Q: The target is a bacterial response regulator: MAMPLLVSVVDDDESVRESLPDLLKEFGFAVQAFSSAKEFLASGDVDSTRCLILDIAMPGMSGPDLQRELVQRGQPIPIIFITAHGDVTDRPRLIRLGAVECLFKPFSEAALLKALNAALLGR

The starting antibody Fv, numbered sequentially along each chain, is: VH: QVQLQESGAGLVKPSETLSLTCGVAGGSSNIPIYSWIRQPPGKGLEWIGEIFKSGMTLYNPSLKSRVTISVDTSKSQFSLKLSSVTAADTAVYYCARYDFNPFRGEKNTYWGQGTLVTVSS VL: DIQMTQSPSILSASVGDRVTITCRASQSVFGYVAWYQQKPGKAPTLVIYDASRLASGVPSRFSGTESGTEFTLTISSLQPDDFATYYCQQLFDAPLTFGQGTKLEIK

Co-folded model of the target and the binder:
Amino acid sequence: MAMPLLVSVVDDDESVRESLPDLLKEFGFAVQAFSSAKEFLASGDVDSTRCLILDIAMPGMSGPDLQRELVQRGQPIPIIFITAHGDVTDRPRLIRLGAVECLFKPFSEAALLKALNAALLGR
Amino acid sequence: QVQLQESGAGLVKPSETLSLTCGVAGGSSNIPIYSWIRQPPGKGLEWIGEIFKSGMTLYNPSLKSRVTISVDTSKSQFSLKLSSVTAADTAVYYCARYDFNPFRGEKNTYWGQGTLVTVSS
Amino acid sequence: DIQMTQSPSILSASVGDRVTITCRASQSVFGYVAWYQQKPGKAPTLVIYDASRLASGVPSRFSGTESGTEFTLTISSLQPDDFATYYCQQLFDAPLTFGQGTKLEIK
Repeated sequence: MAMPLLVSVVDDDESVRESLPDLLKEFGFAVQAFSSAKEFLASGDVDSTRCLILDIAMPGMSGPDLQRELVQRGQPIPIIFITAHGDVTDRPRLIRLGAVECLFKPFSEAALLKALNAALLGR
Repeated sequence: QVQLQESGAGLVKPSETLSLTCGVAGGSSNIPIYSWIRQPPGKGLEWIGEIFKSGMTLYNPSLKSRVTISVDTSKSQFSLKLSSVTAADTAVYYCARYDFNPFRGEKNTYWGQGTLVTVSS
Repeated sequence: DIQMTQSPSILSASVGDRVTITCRASQSVFGYVAWYQQKPGKAPTLVIYDASRLASGVPSRFSGTESGTEFTLTISSLQPDDFATYYCQQLFDAPLTFGQGTKLEIK
């Protein structure tokens, strides 16, 4: 059996870290979840992460801050942002900044899977 | 490699609509954002607006009531319409494509050669 | 709107000189700044993206740095091909504003 692709989840919201990994495992991915950007950066999983699902608004280092840090380190990872607020005006800016997609919580399984396929198929 | 070419009338009468088309050749799996930029003779660059693959548009507030950017994916083209033009709208108009490669972290901006549009009676 | 204030407006220099062009943003743009080179009668071409990343095919004598809201473009040893007008642009928030330009001329 081939090793599943690793999707990392970074979100300070415990309910996301509890529910989203289960959905991603149903899609056939390996999953690691982190409560902060610093926790992810300190992990052994940065180099093996094939897609990063990343909350925008986090204390300390925000989602966009983490995106920029990864590029600066030469470790770019395809990113899907997730956000709780419904302000659609942020999506164009986040795409311009380098995201594959931005999803509003709660998002459908179909929307998530479409975003993941876009992030992973440009191999 | 991406190539862009502007086309449209080079002379437009005051109060009429300036209309340009940008043909896009070549491509990639990168995430494209298309834009229009203008440059009055001897002056700097002014961002007019952009259109995303989704069809979402953002416009310069200074022009927003007069600008429409649209895309025709079946023809690999996007367009600019600028209504109610005056002599102040005389400029070289560039189309551009912003590319992002999420796997390499690389960005690029491709520009057309530009086309002069003169607003004159 | 985010203003990009570029200086100097005109810079005279000789081949081999080290030159620096500065652009200051009116608010934080988080390093989302590009630099373009434009030769007379031609379209701009990308030199630097994300404040400090060199665009593909651009010589290594070009570099970019950032400090807070201040961004610089440096050419370490000026070559004849480098005489042109340079623009910064912020790409953080629409409208995606440009600096007014710096004309780099032969002394």

A: All structures and binding effects discussed here are computed predictions, not measurements.

Q: What does isoleucine in place of VH Arg104 do?

A: The starting design has no reliable pose, so the arginine's contacts are unknown. The score is about level, and the start is kept. Isoleucine only grazes target Pro76, probably too little contact to matter.

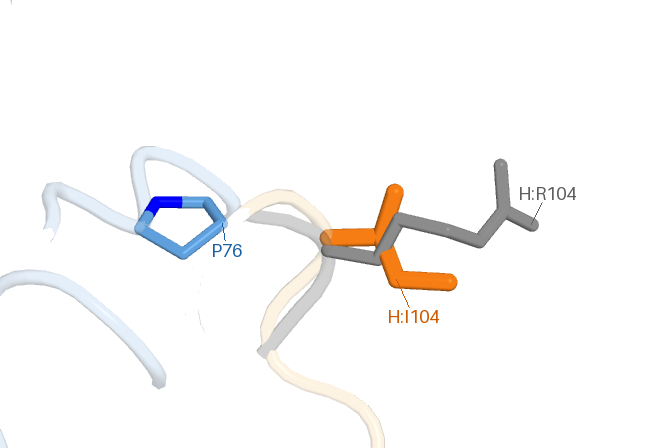
Isoleucine (orange) in place of VH Arg104 (gray), with target Pro76 (blue). In every panel, a dashed line is a polar contact in that particular model; the description keeps to bonds found in a majority of the models.

Q: And glutamate in place of VL Leu96?

A: The leucine's partners are likewise uncertain. The calculation disfavors this design relative to the start. It also lacks a dependable pose, so contacts cannot explain the loss.

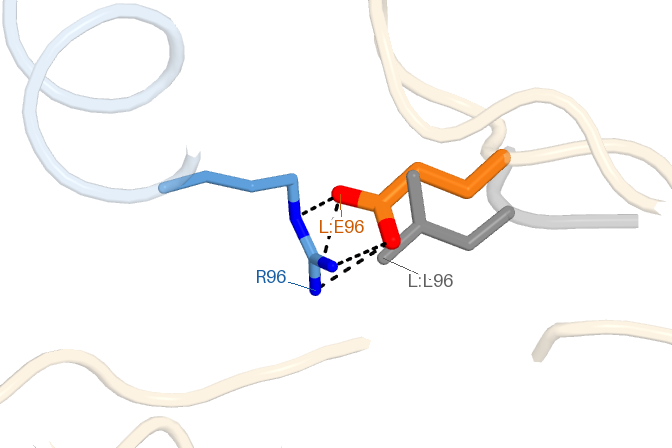
Glutamate in place of VL Leu96, with target Arg96.

Q: What about isoleucine in place of VH Phe103?

A: This CDR-H3 ring has no assignable contacts in the start. The design is inferior by the score. Its placement remains unresolved, so a preference for an aromatic ring here is only a guess.

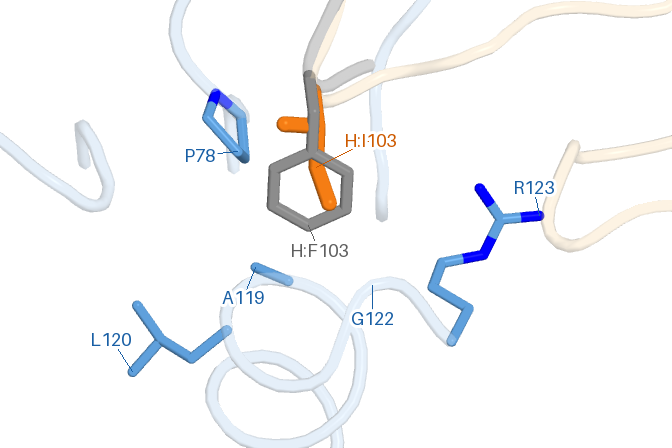
Isoleucine in place of VH Phe103, with target Pro78, Ala119 and Gly122.

Q: How does phenylalanine fare in place of both VH Met56 and VH Pro102?

A: Neither original residue can be placed reliably against the target. The design roughly ties with the start, which stays. VH Phe56 lies against target Val88 and Pro92, and VH Phe102 against target Pro78 and Val100, but these nonpolar contacts bring no net gain.

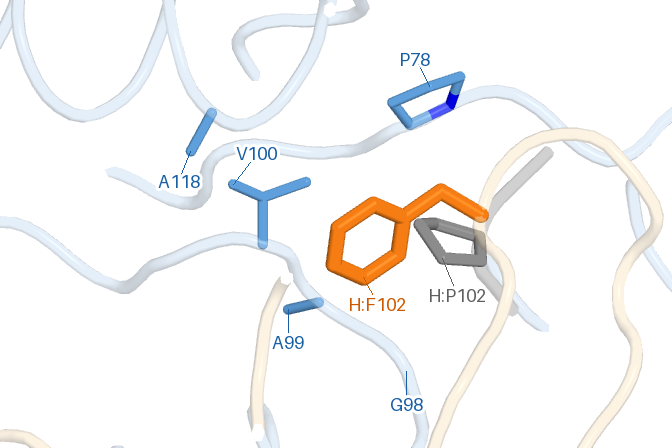
Phenylalanine in place of VH Pro102, with target Pro78 and Val100.

Q: And valine alone in place of VH Pro102?

A: Again, the proline's contacts are unknown. This design is favored by the calculation and becomes the best design so far. Valine rests on target Pro78. A compact hydrophobic side chain may suit that ring, and removing proline may also free the loop's backbone.

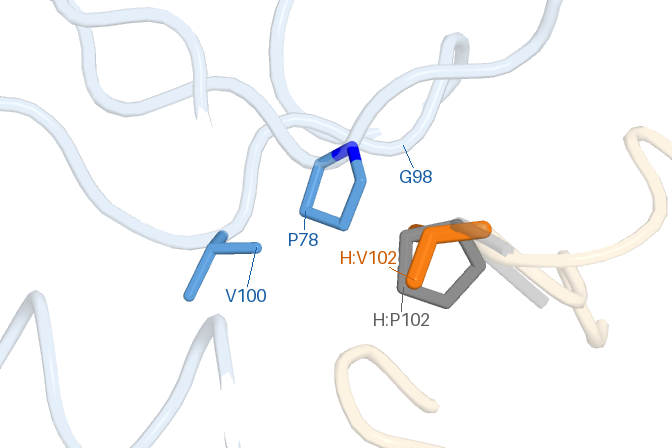
Valine in place of VH Pro102, with target Pro78, Gly98 and Val100.

Q: With that valine kept, what about phenylalanine in place of VL Leu96?

A: The leucine now sits against target Arg96. The substitution is expected to give a much weaker binder. No trustworthy pose remains, perhaps because a rigid ring fits less easily beside the arginine.

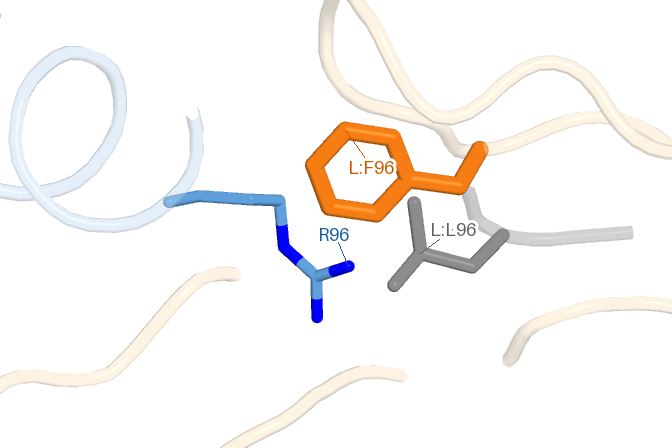
Phenylalanine in place of VL Leu96, with target Arg96.

Q: And glutamine in place of VL Leu96?

A: This replaces the same contact with target Arg96, and the design is far inferior by the score. The pose again becomes uncertain. Glutamine is near leucine in size but polar, suggesting that nonpolar character matters here as well as shape.

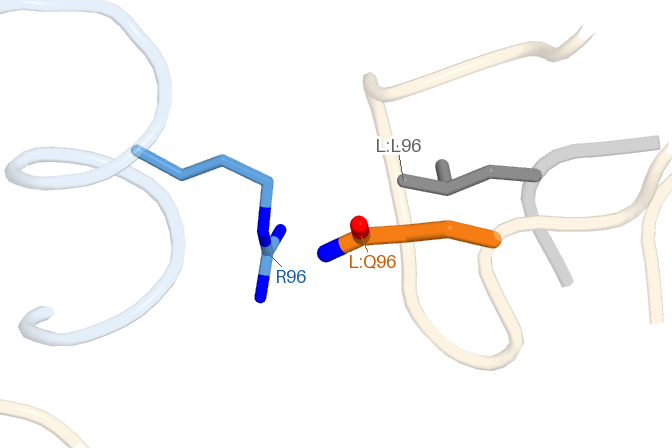
Glutamine in place of VL Leu96, with target Arg96.

Q: What happens with tyrosine in place of VH Phe103 and aspartate in place of VL Phe30?

A: VH Phe103 contacts target Pro78 and Gly122, while VL Phe30 brushes target Arg68. The pair is superior by the score, and both are carried forward. Tyrosine keeps the ring's contacts, reaches target Arg123 and hydrogen-bonds to the backbone of target Ala119. Aspartate still only brushes Arg68, and VL Phe92 loses a backbone hydrogen bond to target Arg96. The added hydroxyl may help, as may negative charge near an arginine, but their effects cannot be separated.

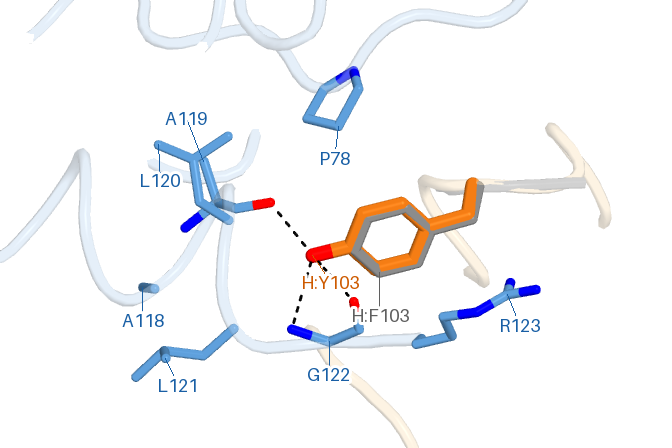
Tyrosine in place of VH Phe103, with target Pro78, Ala119, Gly122 and Arg123.

Q: What about phenylalanine in place of VH Tyr98, with leucine in place of VL Phe92?

A: VH Tyr98 lies against target Arg96 and hydrogen-bonds to its backbone. VL Phe92 contacts target Arg93 and bonds to it through its own backbone. The design is disfavored by the calculation. Both hydrogen bonds disappear, as does one from the VL Leu91 backbone to Arg96. The new phenylalanine scarcely reaches Arg96, though the new leucine still meets Arg93. The lost bonds plausibly explain the cost.

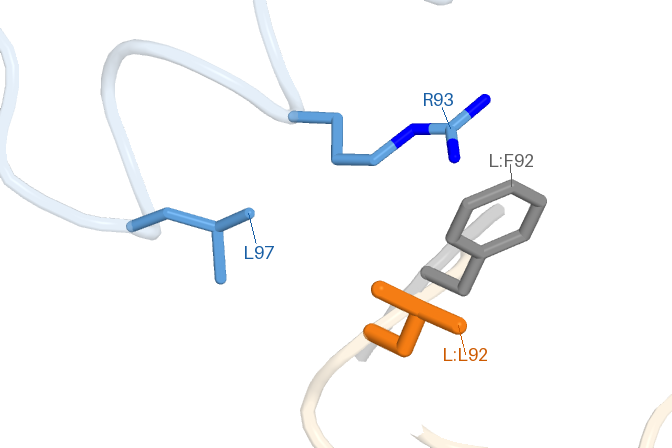
Leucine in place of VL Phe92, with target Arg93 and Leu97.

Q: And aspartate in place of VH Gly105?

A: The glycine skims target Val71 and Pro76. The design is predicted to bind much more weakly. Aspartate presses against Pro76, and VH Ile33 gains contact with target Ile95. Placing a charge against nonpolar surface may be costly, or the loop may need glycine's flexibility.

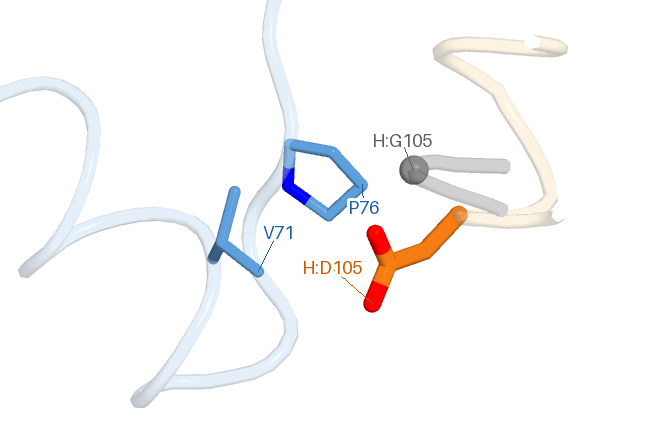
Aspartate in place of VH Gly105, with target Val71 and Pro76.

Q: What comes of aspartate in place of VL Tyr32 and glycine in place of VL Leu91?

A: The tyrosine rests on target Arg93 and Leu97. The leucine contacts target Arg96, to which its backbone also hydrogen-bonds. The calculation strongly disfavors the pair, and no clear pose survives. Removing two large side chains probably strips away too much packing, though neither can be blamed alone.

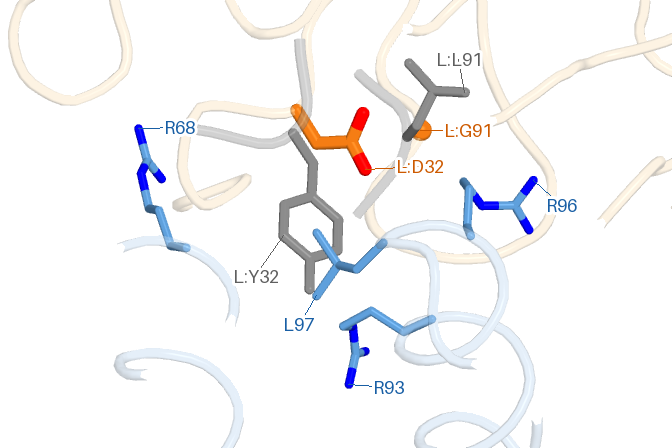
Aspartate in place of VL Tyr32 and glycine in place of VL Leu91, with target Arg68, Arg93, Arg96 and Leu97.

Q: And methionine in place of VH Phe52, with threonine in place of VH Val102?

A: The phenylalanine covers target Pro92 and Ile95, and the valine meets target Pro78. This design is far inferior by the score and cannot be placed with confidence. Losing a flat ring and adding a hydroxyl may disturb two hydrophobic patches at once.

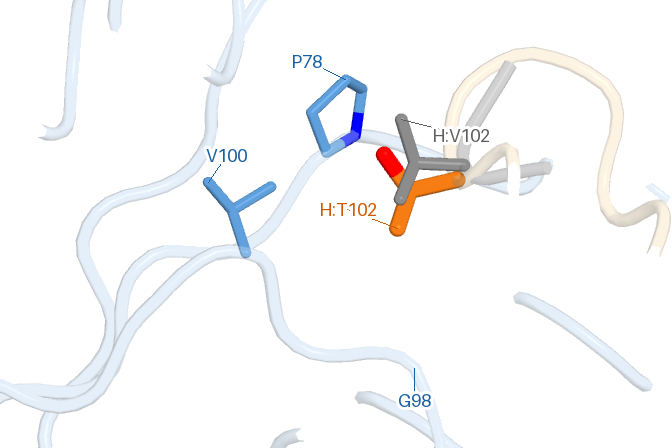
Threonine in place of VH Val102, with target Pro78, Gly98 and Val100.

Q: How about leucine in place of VH Ile31 and tyrosine in place of VL Leu91?

A: VH Ile31 touches target Gly98 and Val100, and VL Leu91 has its packing and backbone bond with target Arg96. The score is essentially unchanged, so neither is kept. VH Leu31 retains only Val100, VL Tyr91 grazes target Arg96 and Leu97, and VL Asp30 settles against target Arg68. Gains and losses may cancel.

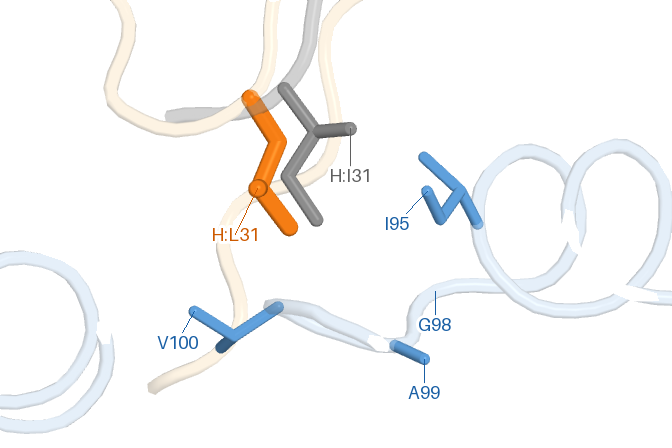
Leucine in place of VH Ile31, with target Gly98 and Val100.

Q: And serine in place of VL Asp30?

A: The aspartate has only marginal contact with target Arg68. The calculation rates the two designs about equally, and aspartate stays. Serine's backbone hydrogen-bonds to Arg68, VL Glu66 forms a salt bridge with it, and VH Val102 reaches target Val100, while VL Leu91 loses its bond to target Arg96. A charge at VL position 30 therefore seems dispensable.

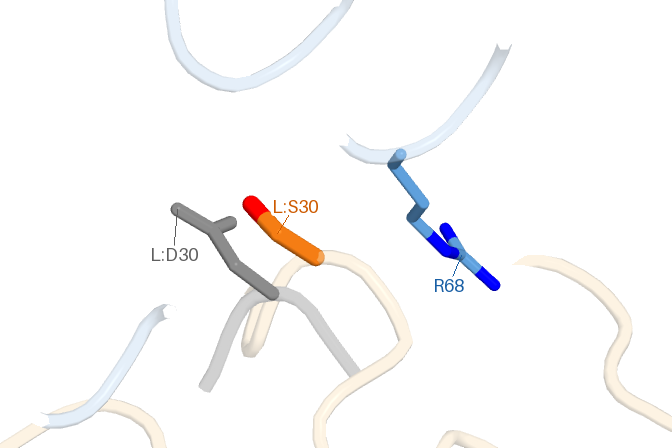
Serine in place of VL Asp30, with target Arg68.

Q: What does proline in place of VL Gly31 do?

A: This CDR-L1 glycine has no consistent target contact. The design is expected to be a much stronger binder and becomes the best design so far. Proline nestles against target Arg68, Val71 and Gln72 on a helix. The VL Asp30 backbone bonds to Arg68, while VH Tyr103 gains packing with target Ala119 and a bond to the backbone of target Ala118. Proline probably fills empty space and stiffens the loop. That seems to outweigh losing VL Leu91's packing with target Arg96 and two links to target Arg93: VL Phe92's backbone bond and VL Asp93's salt bridge.

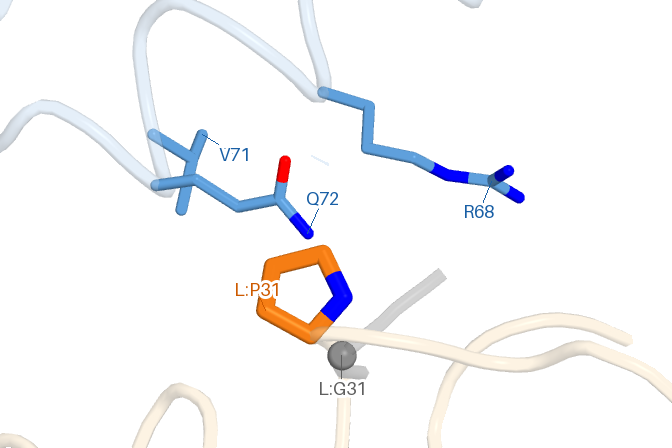
Proline in place of VL Gly31, with target Arg68, Val71 and Gln72 and the old binder laid onto the new pose.

Q: From there, what about threonine in place of VH Ile31 and tyrosine in place of VL Leu96?

A: The isoleucine contacts target Gly98, and the leucine target Arg96. The pair is inferior by the score. Threonine makes no lasting contact, tyrosine still meets Arg96, and VL Phe92 leaves target Leu97. Target Arg68 gains a hydrogen bond with VL Ser28 and a salt bridge with VL Asp30, apparently too little to offset the lost packing.

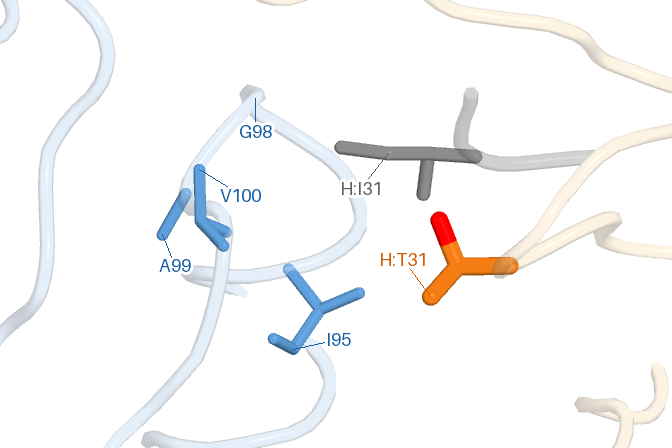
Threonine in place of VH Ile31, with target Ile95, Gly98 and Val100.

Q: And leucine in place of VH Tyr98, with isoleucine in place of VL Pro31?

A: The tyrosine lies against target Arg96, and the proline against target Arg68, Val71 and Gln72. The calculation disfavors this design. Leucine hardly reaches Arg96, isoleucine keeps only Arg68, and VH Tyr103 loses its backbone bonds to target Ala118 and Gly122 and its packing with Ala119. VH Asn30 bonds to Ala118 instead, and VL Asp30 and Asp93 form salt bridges with target Arg68 and Arg93, respectively. Close fit again seems worth more than added charge pairs.

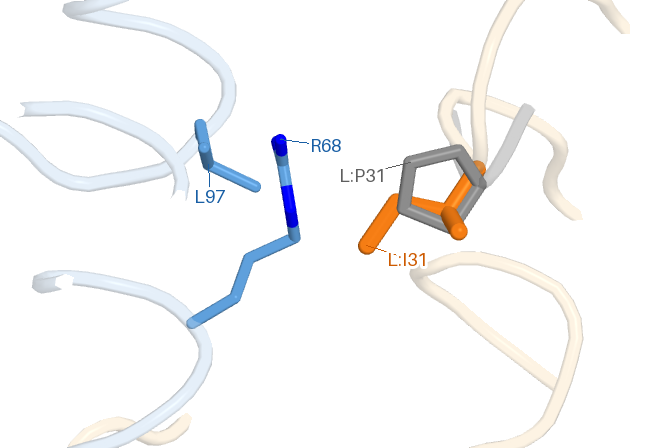
Isoleucine in place of VL Pro31, with target Arg68 and Leu97 and the old binder laid onto the new pose.

Q: Which design is best overall?

A: The one with VH Val102, VH Tyr103, VL Asp30 and VL Pro31, far superior to the start by the score: VH: QVQLQESGAGLVKPSETLSLTCGVAGGSSNIPIYSWIRQPPGKGLEWIGEIFKSGMTLYNPSLKSRVTISVDTSKSQFSLKLSSVTAADTAVYYCARYDFNVYRGEKNTYWGQGTLVTVSS VL: DIQMTQSPSILSASVGDRVTITCRASQSVDPYVAWYQQKPGKAPTLVIYDASRLASGVPSRFSGTESGTEFTLTISSLQPDDFATYYCQQLFDAPLTFGQGTKLEIK

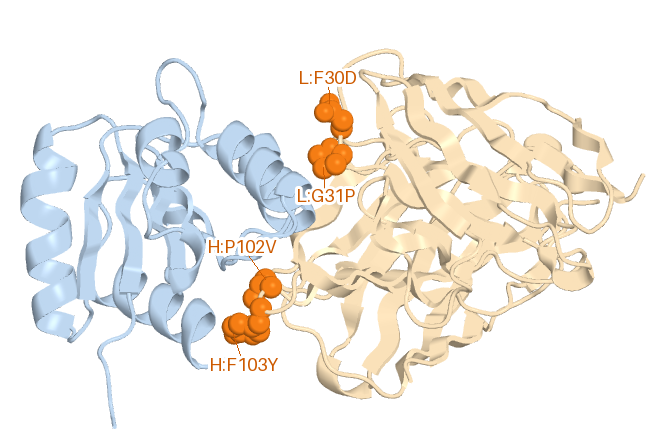
The final complex, with the target pale blue, the binder pale orange and side chains that differ from the start as orange spheres.

Q: What does this target want from a binder?

A: The predictions most clearly favor compact nonpolar side chains at three sites: VL Pro31 on the target helix bearing Val71, VH Val102 on target Pro78 and Val100, and VL Leu96 against target Arg96.

Aromatic residues carry much of the remaining modelled interface, though their evidence comes mostly from paired substitutions. VH Phe52 covers target Pro92 and Ile95, and VL Tyr32 and Phe92 meet target Leu97. VH Tyr103 combines packing with hydrogen bonds to the target backbone. VH Tyr98 flanks target Arg96, which forms a salt bridge with VH Glu50.

The predictions argue against polar or aromatic replacements for VL Leu96, aspartate in place of VH Gly105, and giving up close packing for extra salt bridges.